Researcher: The site on this DUF7673 family protein mixes hydrophobic helical surface with charged and polar side chains, so a nanobody has to cover the first while finding partners for the second.

Target: MNPATLEALNQLADAAESPTGQGRHVRLFLLGLFNGQEFPFDLTRLRVIDPDLQVAALRVLAFDMRSGTEIDHWISGGAERLARWVRLEIHSQP

Starting nanobody: EVQLVESGGGLVQAGGSLRLSCAASGSTSGIILMGWYRQAPGKQRVVVASITTDGDPEYSNSVKGRFTISRDNAKNTVYLQMNSLKPEDTAVYYCWLLKGGIKFYWGQGTQVTVSS

Computed backbone of the complex, before any changes:
Amino acid sequence: MNPATLEALNQLADAAESPTGQGRHVRLFLLGLFNGQEFPFDLTRLRVIDPDLQVAALRVLAFDMRSGTEIDHWISGGAERLARWVRLEIHSQP
Amino acid sequence: EVQLVESGGGLVQAGGSLRLSCAASGSTSGIILMGWYRQAPGKQRVVVASITTDGDPEYSNSVKGRFTISRDNAKNTVYLQMNSLKPEDTAVYYCWLLKGGIKFYWGQGTQVTVSS
């Protein structure tokens, strides 16, 4: 993974930690990228996040579309961060 | 790859208790969460509880205070103690686990029926 894509992924991962509405949109984007069957993603959520996050999301998506590897391996904080994101979303549903 | 085997389901009167067990075997390295979900007839599945490898539990609001999730890391086994059971708890209960790469694995389920 090139440095610019890794920086974009880290920027998204950091944003995904936020309890804000924007943070949730970014978190759902990343979960959907990692497992779209379990976390289907509504693309319109990208319309309402900050422009720098929009650019980061497009960069990461473009890399993922060409890559044969799981990009979640590159996320800082690894398994604990992923588990926390999954729990935030699976327990938030009625 | 990973196999999940549930046990402990059955028929119980309202107010009663059941304890579900789920053992994971096969490729059990890299597990980051285990838990339970349930599906009542004609309804969508809903998460009941989850637990981290460190033993930190989380519950859906409908079961908080009544259900307790626990795990035995040495056996790769998760438990669900269900107390004060209500007819609305009637469902098939599925054990699940999450590995890195956001990969979910599910068991075949165990029926829990709570009679009034």

Modeller: Every structure and binding verdict here comes from computation, with no experimental measurement behind it. Numbering runs sequentially along each chain, rather than by an antibody scheme.

Researcher: In the nanobody's CDR3, I102 packs against target F34, N35, F39, L82 and V86. What does I102V do?

Modeller: It is predicted to stabilize the complex and becomes the current lead. Valine keeps the backbone hydrogen bond to target N35 and trades L82 and V86 for L31. The smaller side chain may settle more easily into this hydrophobic patch.

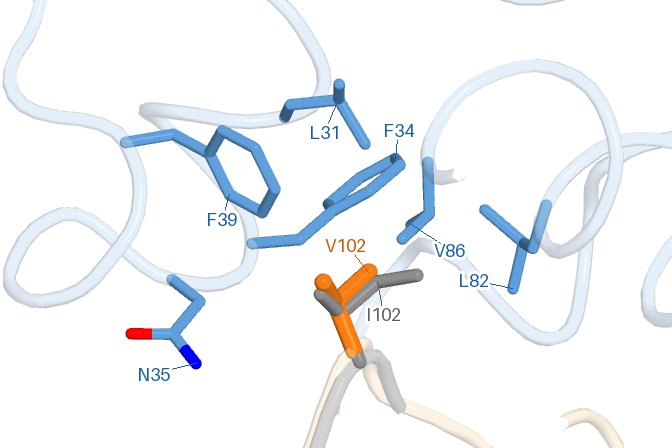
I102V is shown with target L31, F34, N35, F39, L82 and V86, the old side chain in gray, the new in orange and target residues in blue. Only one of the repeated predictions is pictured each time, with dashes for its possible hydrogen bonds; the text goes by what most predictions agree on, which may be fewer bonds.

Researcher: And E58W/F104Y? E58 in CDR2 forms a salt bridge with target R87 and touches H91, while F104 in CDR3 rests on target E38 and F39.

Modeller: The pair is computed to be strongly unfavorable. W58 hydrogen-bonds to target H91 and Y104 adds V86, but the salt bridge disappears. Losing that charge pairing may matter, though the two mutations cannot be separated.

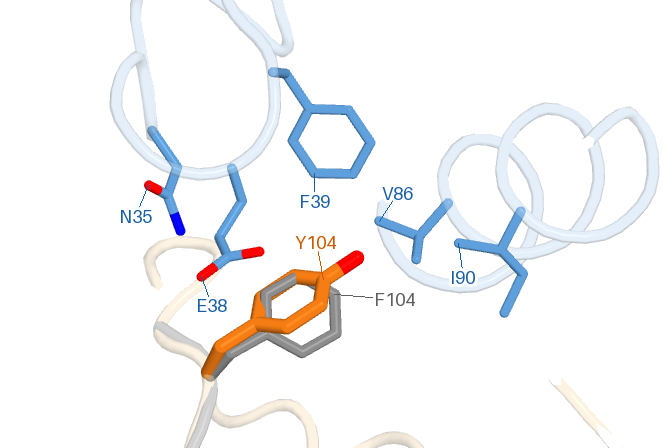
F104Y is shown with target E38, F39 and V86.

Researcher: V102 sits against target L31, F34, N35 and F39. What about V102L?

Modeller: That is predicted to destabilize the complex. Leucine loses target F39, suggesting that its longer, differently branched shape fits less well.

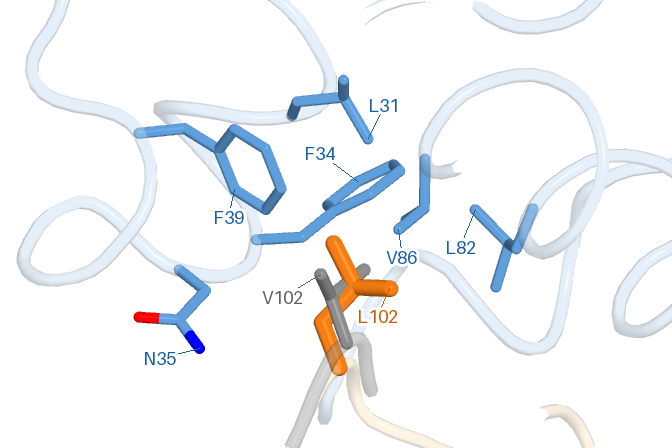
V102L is shown with target L31, F34, N35 and F39.

Researcher: In CDR2, P57 makes a backbone hydrogen bond to target R87, and Y59 only grazes H91. How does P57Q/Y59Q fare?

Modeller: The prediction is essentially unchanged, so the current lead stays. Both glutamines hardly reach the target. Position 57 loses its bond, but the nanobody's S50 gains a backbone bond to R87, perhaps compensating.

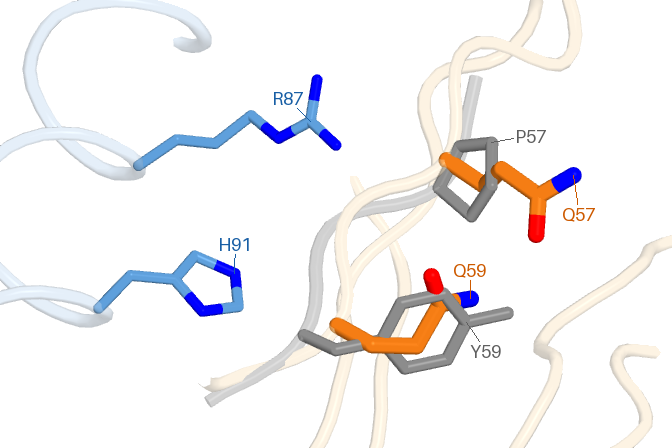
P57Q/Y59Q is shown with target R87 and H91.

Researcher: L98 in CDR3 packs against target V86. What happens with L98Y?

Modeller: It is predicted to destabilize the complex greatly. Tyrosine reaches target L82 and A83 as well, but the nanobody's I32, T52 and V102 each lose a contact. The ring probably crowds the helix and displaces its neighbors.

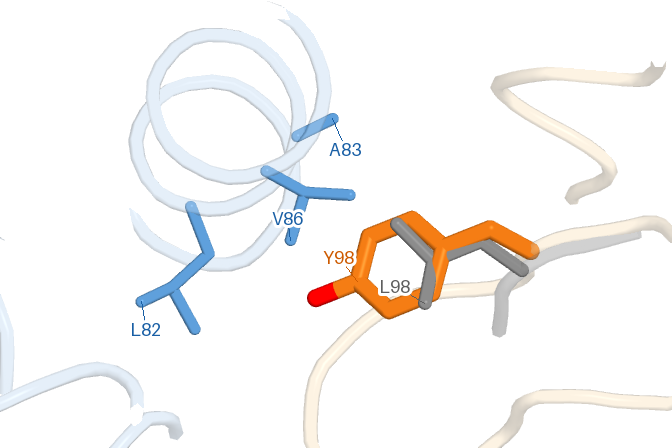
L98Y is shown with target L82, A83 and V86.

Researcher: And Y59R, where the tyrosine skims target H91?

Modeller: It is computed to be neutral. Arginine also just brushes H91, so its charge apparently finds little to act on.

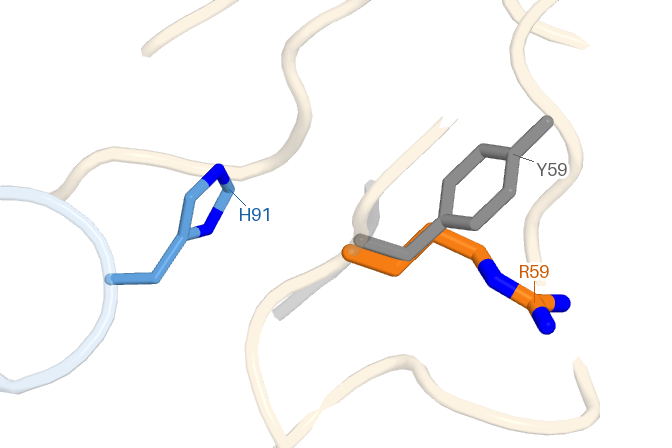
Y59R is shown with target H91.

Researcher: L33 in CDR1 lies against target R87, and F104 against E38 and F39. What about L33R/F104W?

Modeller: This variant is computed to be highly unfavorable, and its binding geometry is too uncertain to describe. Arginine could repel target R87, or tryptophan could be too bulky, but both are conjecture.

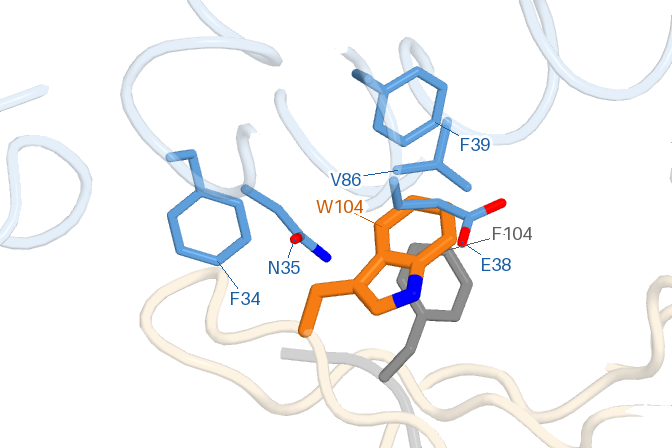
F104W is shown with target E38, F39 and V86.

Researcher: G101 in CDR3 hydrogen-bonds through its backbone to target D72. What does G101P do?

Modeller: It is predicted to destabilize the complex. Proline touches D72, but the hydrogen bond is gone. It has no amide hydrogen to donate and restricts the backbone, which may explain why the neighboring V102 shifts from target L31 to L82.

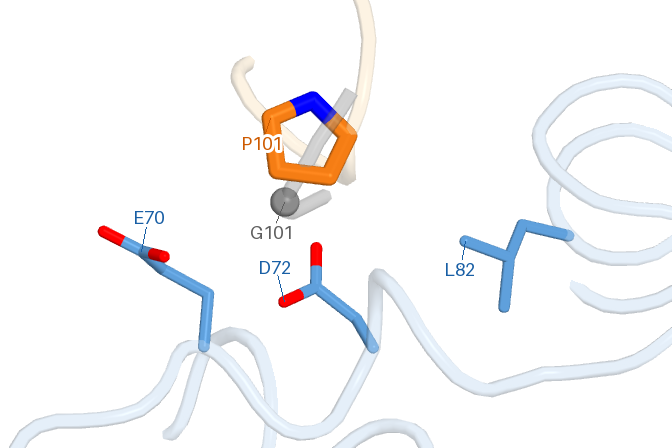
G101P is shown with target E70, D72 and L82.

Researcher: And P57G, at the proline whose backbone bonds to target R87?

Modeller: Predicted stability is about the same. Glycine makes only marginal contact with R87, so that bond seems dispensable.

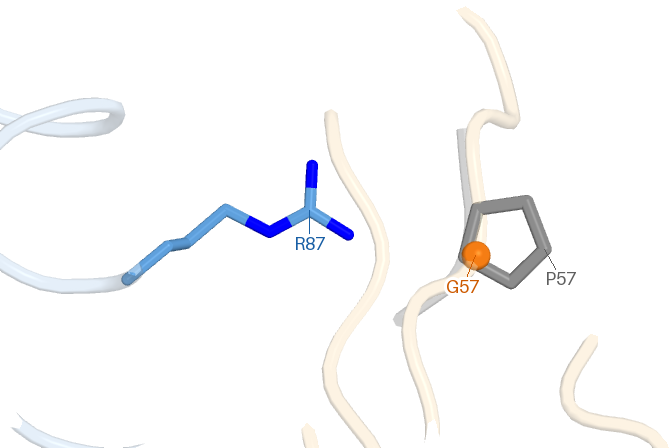
P57G is shown with target R87.

Researcher: T52 in CDR2 packs against target R87. How does T52D fare?

Modeller: It is computed to be favorable and joins I102V in the current lead. Aspartate forms a salt bridge with R87, alongside those from the nanobody's D56 and E58, and this charge pairing likely explains the gain. Elsewhere, L98 picks up target A83 and V102 picks up L82, while P57 and G101 lose their backbone bonds.

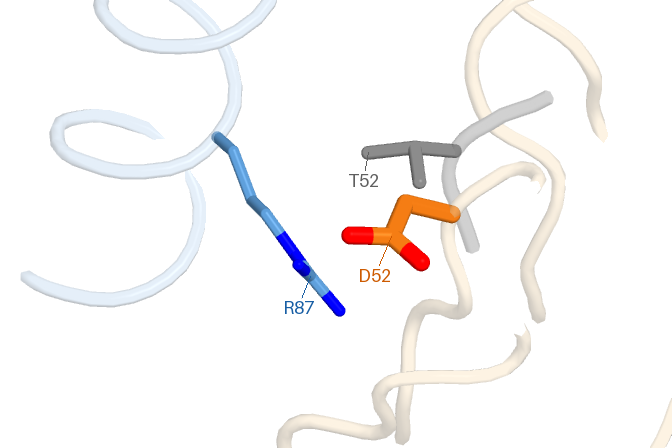
T52D is shown with target R87.

Researcher: What about E58A, given the glutamate's salt bridge to target R87 and its contact with H91?

Modeller: The mutation is computed to be unfavorable. Alanine still touches H91 but cannot pair with R87, and the nanobody's S50 loses its backbone bond there. The glutamate seems useful even with D52 present.

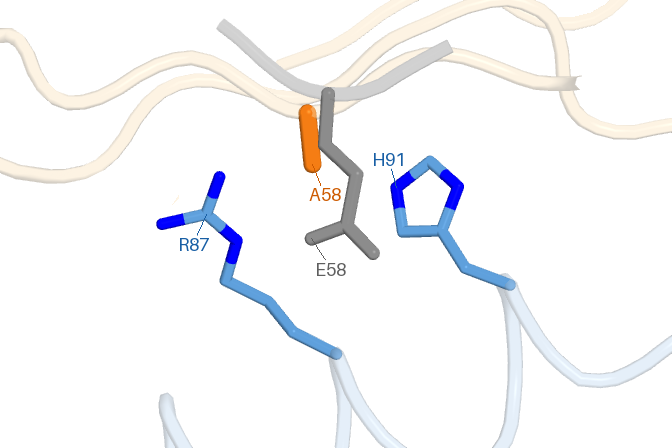
E58A is shown with target R87 and H91.

Researcher: Y59 still only brushes target H91. And Y59F?

Modeller: There is no appreciable predicted change. Phenylalanine is just as peripheral. The nanobody's D56 loses its salt bridge to target R87 without evident cost, which the contacts do not explain.

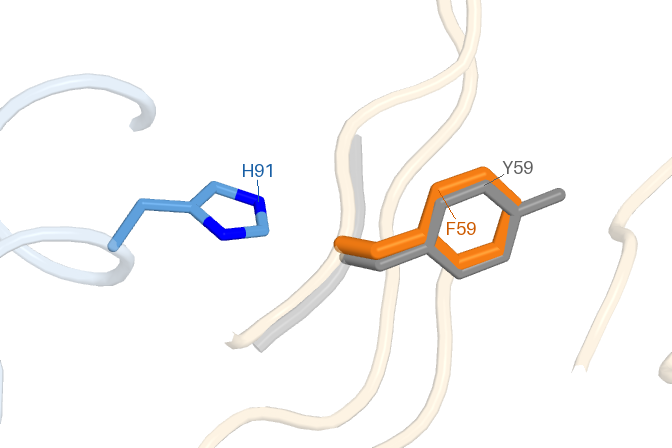
Y59F is shown with target H91.

Researcher: G101 now grazes target A79, L82, A83 and V86, while V102 packs against F34 and L82 and bonds to N35. What does G101A/V102Y do?

Modeller: It is predicted to destabilize the complex substantially. A101 contacts target D72 and L82, while Y102 leaves L82 for D72 and E70, hydrogen-bonding to the latter. The ring may be too large for the hydrophobic patch, though the alanine could share the blame.

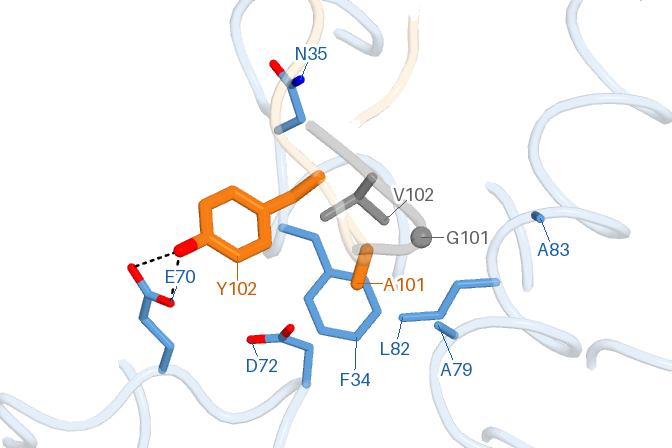
G101A/V102Y is shown with target F34, N35, E70, D72 and L82.

Researcher: What of Y59M, again replacing the tyrosine that skims target H91?

Modeller: It comes out neutral in the computation. Methionine scarcely reaches H91, consistent with a position at the rim of the interface.

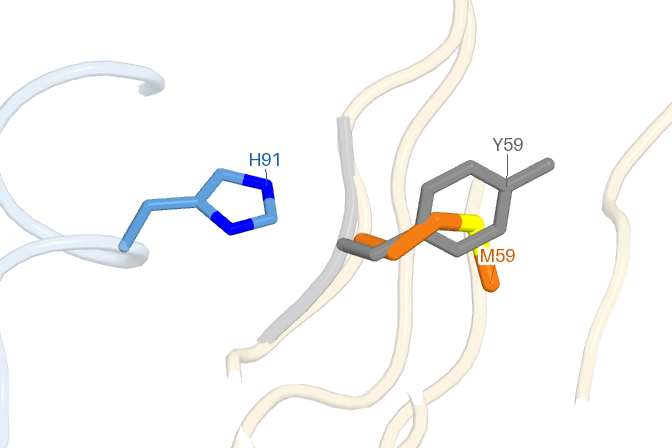
Y59M is shown with target H91.

Researcher: In the nanobody's CDR1, I32 packs against target A79, E80 and A83, while M34 has no consistent target contact. And I32Q/M34A?

Modeller: Together they are predicted to stabilize the complex, and both enter the current lead. Q32 touches the same three residues and A34 still has no regular partner, so the contacts do not explain the gain. Glutamine might suit the surface near target E80, or alanine might let the loop settle, but neither can be credited alone.

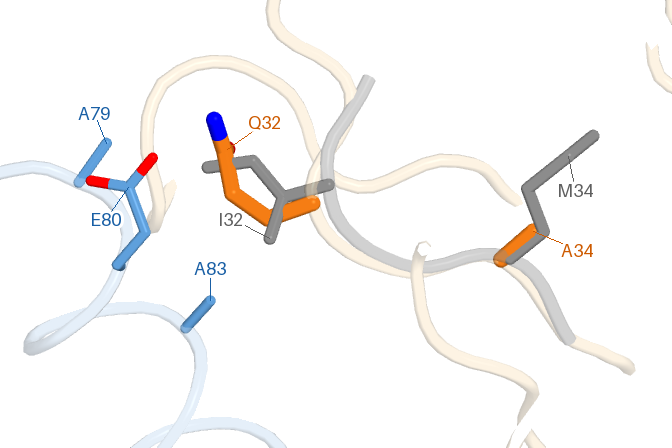
I32Q/M34A is shown with target A79, E80 and A83.

Researcher: S50 in CDR2 hydrogen-bonds to target R87 and H91. What happens with S50W?

Modeller: It is computed to be very unfavorable. Tryptophan packs against target R87, I90 and H91 and keeps a bond to H91. However, the hydrogen bonds from position 50 to R87 vanish, as do the salt bridges from the nanobody's D56 and E58. The ring probably pushes this polar network apart.

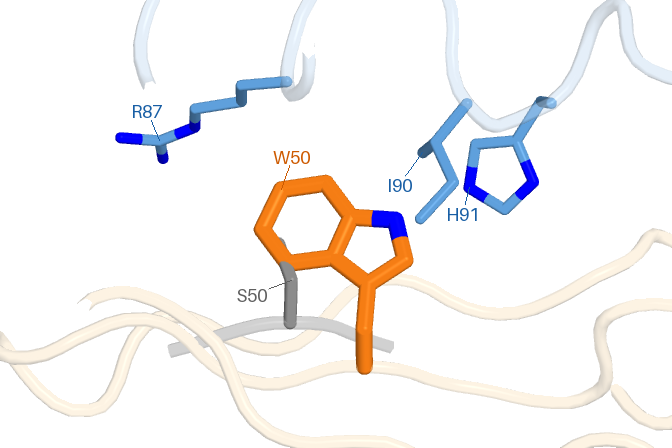
S50W is shown with target R87, I90 and H91.

Researcher: Which design is best overall?

Modeller: The one carrying I32Q/M34A/T52D/I102V, which is predicted to form a far more stable complex than the starting nanobody, with a confidently modelled interface.

Final nanobody: EVQLVESGGGLVQAGGSLRLSCAASGSTSGIQLAGWYRQAPGKQRVVVASIDTDGDPEYSNSVKGRFTISRDNAKNTVYLQMNSLKPEDTAVYYCWLLKGGVKFYWGQGTQVTVSS

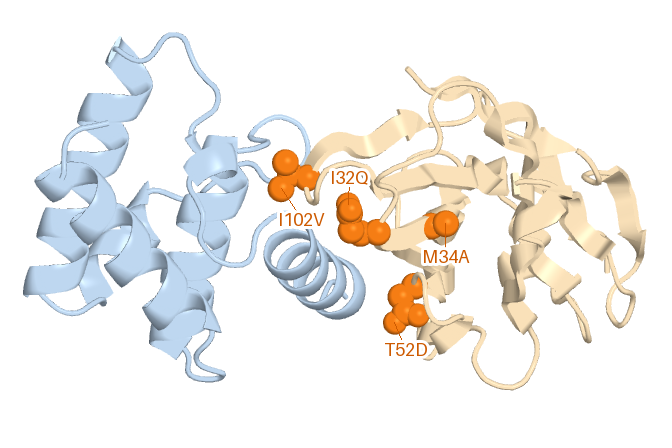
The final complex is shown with the target in pale blue, the nanobody in pale orange and side chains that differ from the start as orange spheres.

Researcher: What does this target want from a binder?

Modeller: The predictions favor acidic side chains around target R87, supplied by the nanobody's D52, D56 and E58, with a small hydrogen-bonding serine at 50 serving both R87 and H91. In CDR3 they favor compact hydrophobic residues: valine at 102, near target N35 and L82, and leucine at 98, against A83 and V86. Glycine is preferred to proline at 101, and Q32 with A34 is favored as a pair.

The modelled interface also uses nanobody L33 against target R87, V47 and W96 against I90, F104 against E38, F39 and V86, and a salt bridge from R45 to E38, though none was varied alone. Positions 57 and 59 tolerate the substitutions tried. The predictions argue against removing the charge at 58, enlarging 102, or placing large rings at 50 or 98, where added contacts come at the expense of existing ones.